# Minibinder contacts with a Pseudomonas DUF3509 domain-containing protein

Target, a DUF3509 domain-containing protein from Pseudomonas: MSTPLSLDAAEKLVVRAFVPLGCVTSANPDGKSFGFSVLNAQGEQVFALAEVTSAQYGNPMALKCLIEEARQEVIQKGETLNAWEMPFITDPDALPPPAVN

Starting design, a 68-residue minibinder: NRNAEFAERMRRKILREIARSGDLVFVVEADGRRFTFSIPPGLSARALRRFARSIVRFFLRHARRAAQ

This is the structural model for those sequences.
Amino acid sequence: MSTPLSLDAAEKLVVRAFVPLGCVTSANPDGKSFGFSVLNAQGEQVFALAEVTSAQYGNPMALKCLIEEARQEVIQKGETLNAWEMPFITDPDALPPPAVN
Amino acid sequence: NRNAEFAERMRRKILREIARSGDLVFVVEADGRRFTFSIPPGLSARALRRFARSIVRFFLRHARRAAQ
Repeated sequence: MSTPLSLDAAEKLVVRAFVPLGCVTSANPDGKSFGFSVLNAQGEQVFALAEVTSAQYGNPMALKCLIEEARQEVIQKGETLNAWEMPFITDPDALPPPAVN
Repeated sequence: NRNAEFAERMRRKILREIARSGDLVFVVEADGRRFTFSIPPGLSARALRRFARSIVRFFLRHARRAAQ
């Protein structure tokens, strides 16, 4: 059985995915899901999800799709984002740097 | 008033961590909870303080949900 991405690893991936905007995450009280918010340079929230479940973040491909959808919504609101790719992950606790090769 | 004091302490903690760390990703703990964040580059001191306030607002929203 392969090991799913940990909550900590997933949070760190998400906060790096919206450069040059800011992003903040925090684990929900269940200890198994997290919420995040993307903030522009003015500190305004331009996207948020209250709950990313372990089923959503534990699978790297599912998390990749979730992040890409969130990025498109941010772009559609008029923000500009740097290019982003899902990091190569062979260890669920491994995190960038380097994020993308 | 107590929330205002907590929010100000959190803002200072966030700003101190940003100044201390040379990293892109920052972690701050409060009340047994961790939150992880990144900031936009090139913010002025005023914009950074405003941004830190938005991070605290996010954290308080999560803490309030936990209290229910």

The site centres on the target strand running from G22 to A27, which pairs with the binder's second strand. On one side lies a target helix bearing D8, K12, V15 and R16. On the other, the binder's second helix covers target V24, L39 and G43. All structures and binding effects described here are computed, not measured. Each round alters the template, meaning the best design so far.

## The paired strands and the helix above them

Round 1 makes F35H, A47R and F59M. Binder F35 rests on target S26, while A47 and F59 have no stable contact. Together, the changes push predicted binding upward, and the variant becomes the template. H35 stays against target S26 and adds a hydrogen bond to it, M59 grazes target V24, and R47 remains free. The binder also gains a backbone bond from R34 to target A27 and packing of I55 on target V24, but loses its D23 salt bridge to target R16. A polar ring plausibly suits a serine hydroxyl, although no change is tested alone.

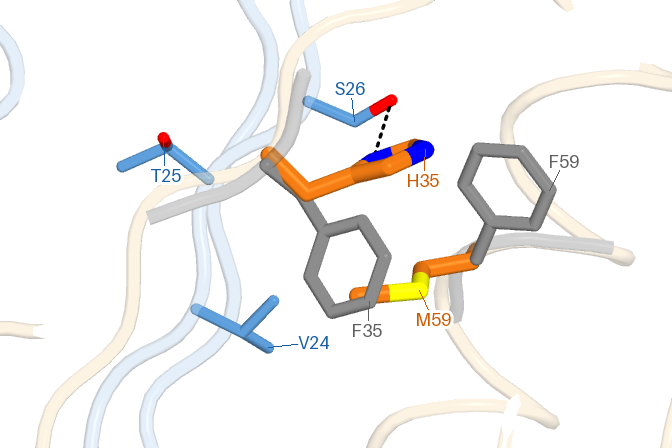
F35H and F59M near target V24, T25 and S26, with old side chains gray, new ones orange and target residues blue. Each close-up shows one of several predicted models, with close polar atoms joined by dashes; the description keeps to bonds found in a majority of the models.

Round 2 combines E5R, I39V and H62E. Binder E5 makes no lasting contact, I39 skims target G22, and H62 lies against target S26, G35 and A50 while hydrogen bonding to N28. The mutations leave predicted affinity about the same, and the template stands. R5 and V39 behave like their predecessors, and E62 keeps only target S26. New hydrogen bonds from binder R33 and H35 to the target strand may offset the lost contacts.

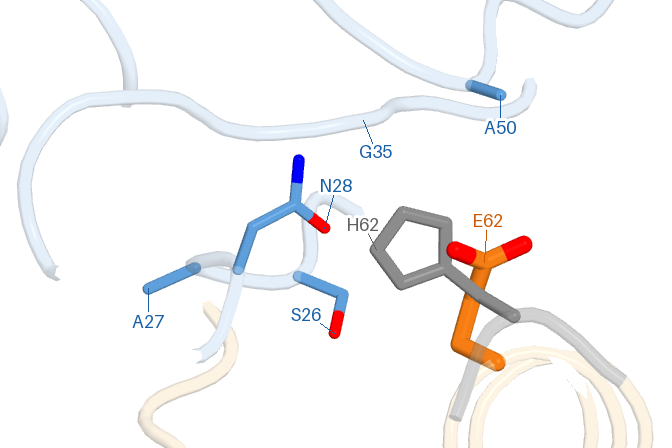
H62E beside target S26, A27, N28, G35 and A50.

Round 3 introduces R33K, F58L and M59L. Binder R33 bonds to the backbone of target A27 and leans on P29. Binder F58 spreads over target V24 to S26 and G35 to S37, and M59 brushes V24. With these changes, engagement is predicted to be impaired. K33 loses the hydrogen bond, L58 packs only against target L39, and L59 makes glancing contacts. Leucine may be too small to replace a ring spanning neighbouring strands, though the lost bond could matter too.

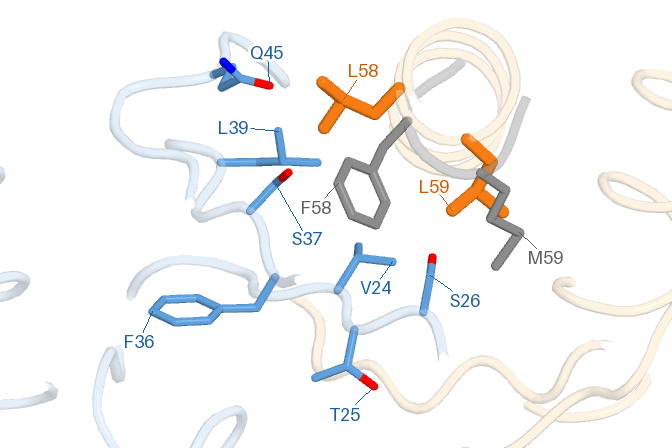
F58L and M59L with target V24 to S26, F36, S37, L39 and Q45.

Round 4 tests S38T, F51T and H62Q. Binder S38 bonds to the backbone of target V15 and C23, F51 covers target G22, L39 and G43, and H62 sits as before. Predicted affinity is essentially unaltered, so the template is kept. T38 preserves the serine's bonds, as its hydroxyl would suggest. T51 only just reaches the target, while Q62 trades the bond to target N28 for one to the A50 backbone. New bonds from binder R33 to target S26 and N28 may compensate for the missing ring.

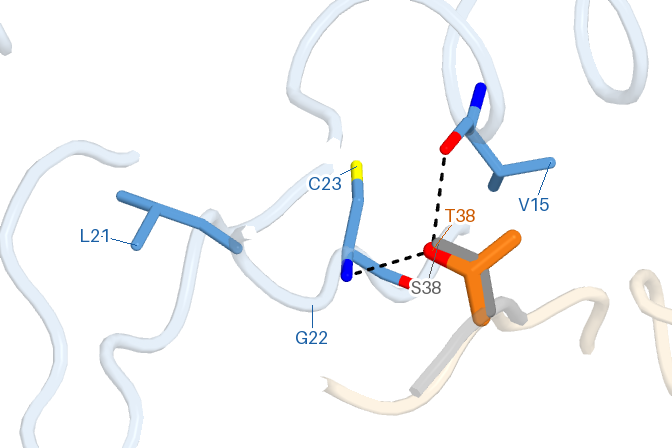
S38T among target V15, L21, G22 and C23.

## The two ends of the strand

Round 5 makes R34E, I39E and R61F. Binder R34 forms a salt bridge with target D8, lies near the like charge of K12, and pairs its backbone with A27. Binder I39 and R61 lightly touch target G22 and Q45, respectively. Given these changes, the model expects greatly diminished binding. No reliable complex emerges, so new contacts cannot be read. Placing an acid opposite target D8 is a plausible cause, but the other changes may contribute.

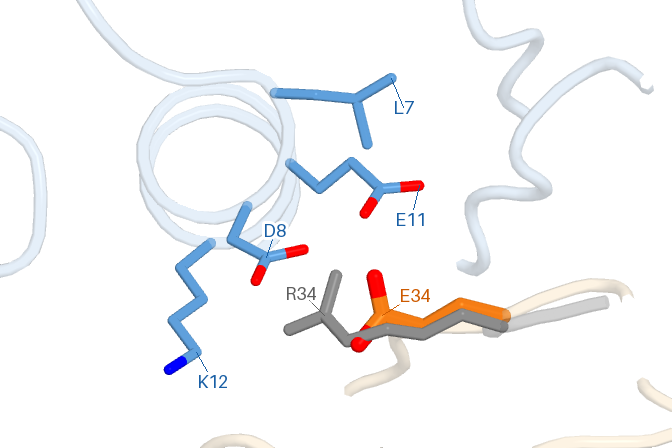
R34E facing target L7, D8, E11 and K12.

Round 6 brings I39T, P40A and R65I. Binder I39 skims target G22, P40 nestles against target L21, G22 and A41, and R65 rests on target A50. Set against the template, the variant is far inferior in predicted binding. The model cannot place it with confidence. Proline restricts the backbone, so its removal might loosen the loop as well as reduce packing.

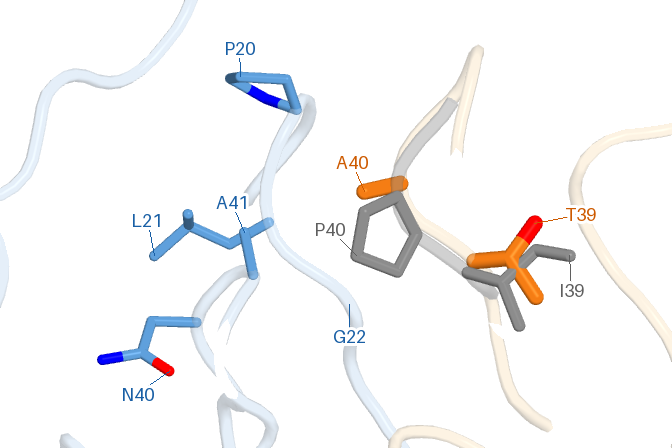
P40A and I39T near target P20, L21, G22, N40 and A41.

## The rim around target S26 and P29

Round 7 repeats I39V and H62E without E5R, again replacing a light touch on target G22 and the histidine's contacts around target N28. The pair moves predicted binding essentially nowhere, and the template stays. V39 still skims target G22, E62 retains only target S26, and the extra bonds from binder R33 and H35 reappear. The match with round 2 suggests that E5R matters little.

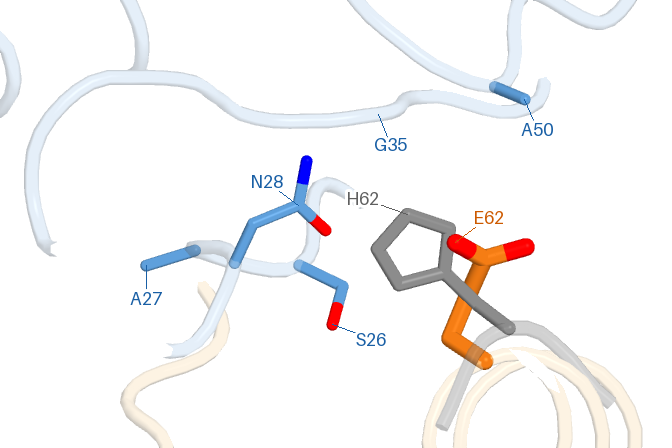
H62E with target S26 to N28, G35 and A50.

Round 8 pairs H62E with F26H, which replaces a first-strand binder residue that has no steady target contact. The mutations boost predicted affinity, and both enter the template. Binder H26 also stays off the target, and E62 again rests on target S26. Binder L24 now packs against target R16 and V19, and H35 bonds to the target T25 backbone. Since H62E appeared in neutral variants earlier, an indirect effect of F26H is plausible, but it is never tested alone.

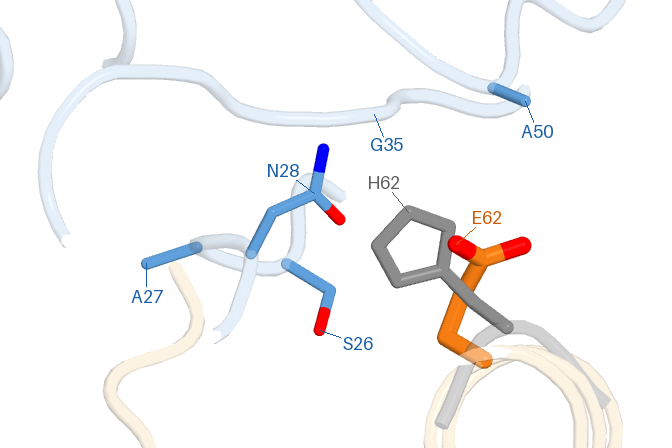
H62E next to target S26, A27, N28, G35 and A50.

Round 9 makes M59F and A66R. Binder M59 grazes target V24, and A66 sits against target P29. If the binder takes on both, its engagement is expected to weaken. F59 packs more fully on target V24 and R66 keeps P29, but the backbone bond between binder R34 and target A27 disappears. The larger side chains may displace the end of the strand.

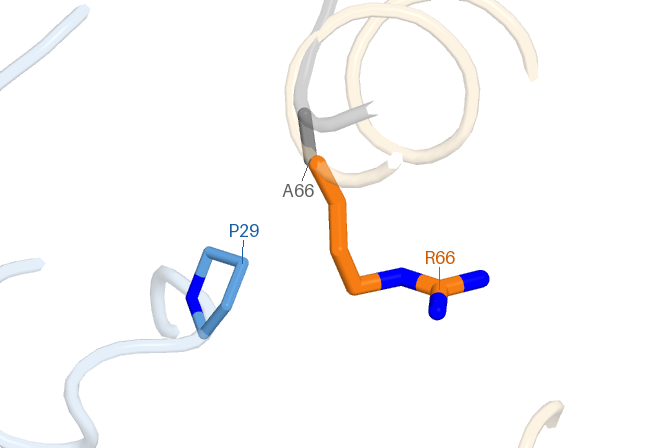
A66R against target P29.

## The target helix and its surroundings

Round 10 combines R34L, R47V and R65K. Binder R34 holds target D8 and the A27 backbone, R47 is free, and R65 lies on target A50. Predicted affinity is severely compromised. L34 loses both the salt bridge and the backbone bond, while V47 and K65 merely brush target A41 and A50, respectively. Leucine cannot complement the aspartate's charge, which probably contributes.

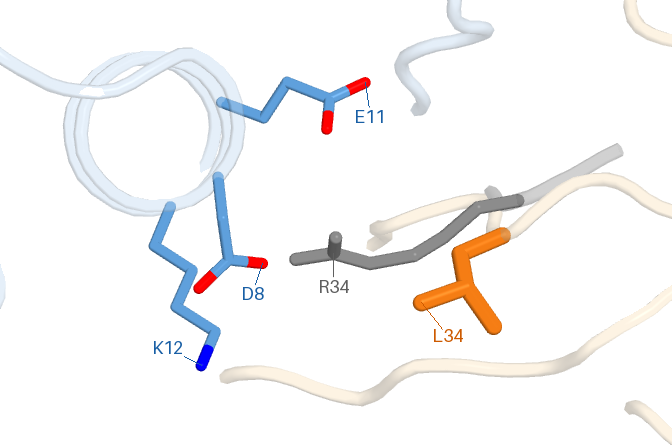
R34L opposite target D8, E11 and K12.

Round 11 introduces V25W, R34Y and R65I. Binder V25 packs on target K12, V15 and R16, while R34 and R65 engage target D8 and A50 as before. The model expects much poorer binding. W25 keeps the valine's partners and also reaches target P96 and P98. Y34 retains the backbone bond but not the salt bridge, I65 loses contact, and binder T36 slips off target E11 and K12. The added tryptophan surface apparently does not make up for these losses.

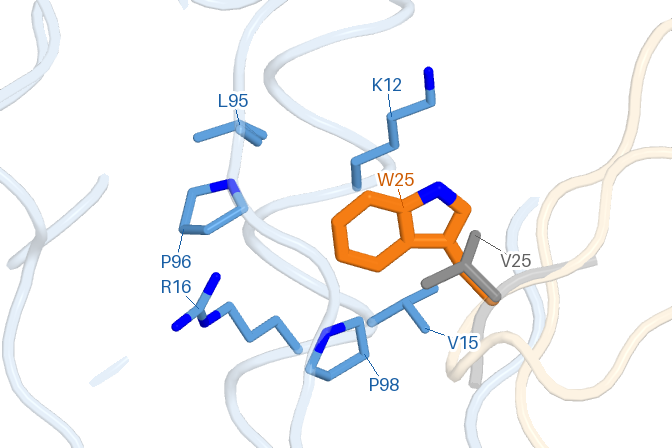
V25W with target K12, V15, R16, L95, P96 and P98.

Round 12 tests L24M, R34L and R57L. Binder L24 lies against target R16 and V19, R34 bridges to target D8, and R57 just reaches target G43. Compared with the template, predicted binding is far weaker. No dependable pose is found. Every variant lacking R34 fares very poorly, which points to the salt bridge, although each carries other changes.

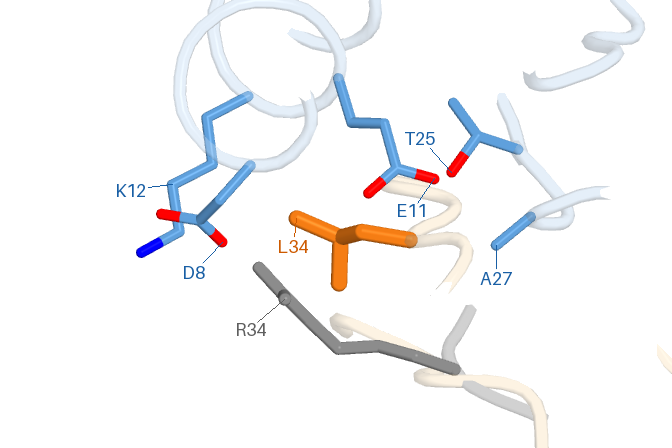
R34L, with the variant laid onto the earlier design's pose, near target D8, E11, K12, T25 and A27.

## Backbone partners and the flanking loops

Round 13 makes L24Y, R33L and S38L. Binder L24 contacts target R16 and V19, R33 bonds to the target A27 backbone, and S38 bonds to the backbone of target V15 and C23. The changes drive predicted binding sharply downward. Y24 leaves the interface, and L33 packs on target P29 without the bond. L38 keeps the strand pairing and touches target V15, R16 and V19, but has no hydroxyl to offer. These backbone groups seem to favor polar partners over added hydrophobic bulk.

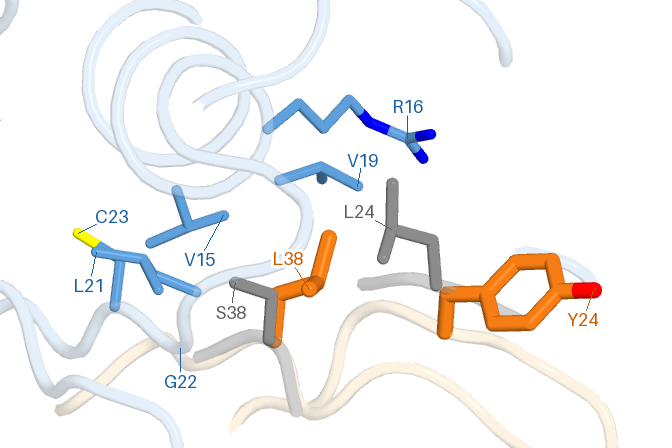
S38L and L24Y with target V15, R16, V19 and L21 to C23.

Round 14 pairs R33N with R65I, replacing the residues that bond to target A27 and rest on target A50. The mutations reduce predicted affinity. N33 only grazes target A27, I65 makes no stable contact, and binder R34 and H35 lose their bonds to the target backbone. Like lysine and leucine, asparagine may lack the reach or bonding geometry of arginine at binder position 33.

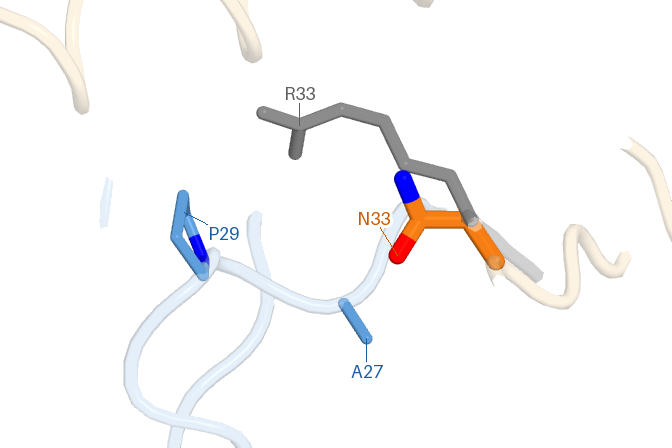
R33N near target A27 and P29.

Round 15 brings P40W, S54Y and R57L. Binder P40 fits against target L21, G22 and A41, S54 bonds to the target G43 backbone, and R57 brushes that glycine. With these changes, engagement is predicted to be badly impaired. W40 gains target P20 but loses G22, and binder P41 comes off P20. Y54 touches target G43 without bonding, and L57 makes no steady contact. These close-fitting loop sites probably accommodate large rings poorly.

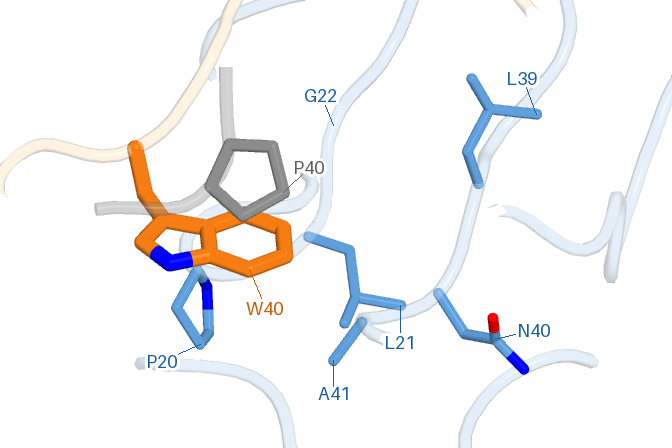
P40W among target P20 to G22 and L39 to A41.

Round 16 makes R2P, A30G and R57A. Binder R2 and A30 have no stable target contact, and R57 lightly touches target G43. Predicted affinity is improved, and the variant becomes the template. None of the new residues holds a steady contact with the target, so the contacts do not explain the gain.

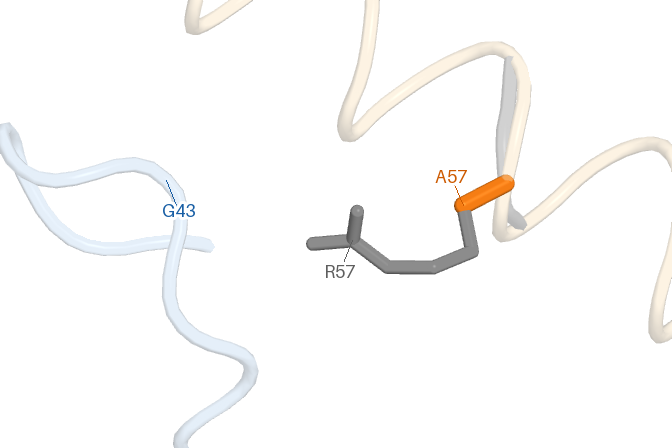
R57A near target G43.

## The resulting interface

The best design is the round 16 variant, which carries R2P, F26H, A30G, F35H, A47R, R57A, F59M and H62E. Its predicted binding is far better than that of the start, and its interface is modelled with confidence.

Final design: NPNAEFAERMRRKILREIARSGDLVHVVEGDGRRHTFSIPPGLSARRLRRFARSIVAFMLREARRAAQ

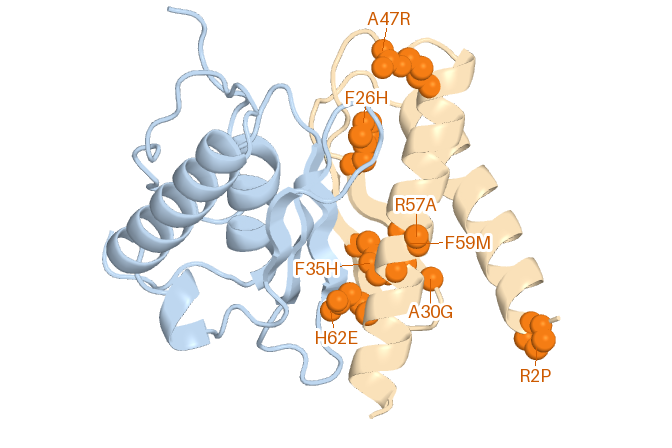
The whole final complex, with the target pale blue, the binder pale orange and side chains that differ from the start as orange spheres.

The predictions favor a binder strand paired with target C23, T25 and A27, with polar side chains along it. These are arginine at position 33 for the target backbone, arginine at 34 for target D8 and E11, histidine at 35 beside target T25 and S26, and a small hydroxyl residue, serine or threonine, at 38.

Around that strand, the favored binder has L24 and V25 on the target helix, P40 against target L21 and G22, S54 at target G43, and an aromatic F58 across the target sheet. Binder positions 51 and 62 appear more tolerant, as does valine at 39.

Because changes come in groups, individual assignments remain inferences. The predictions argue against removing the positive charge at binder position 34, replacing R33, R65 or P40, shrinking F58, or placing bulky side chains at 38, 40 and 54.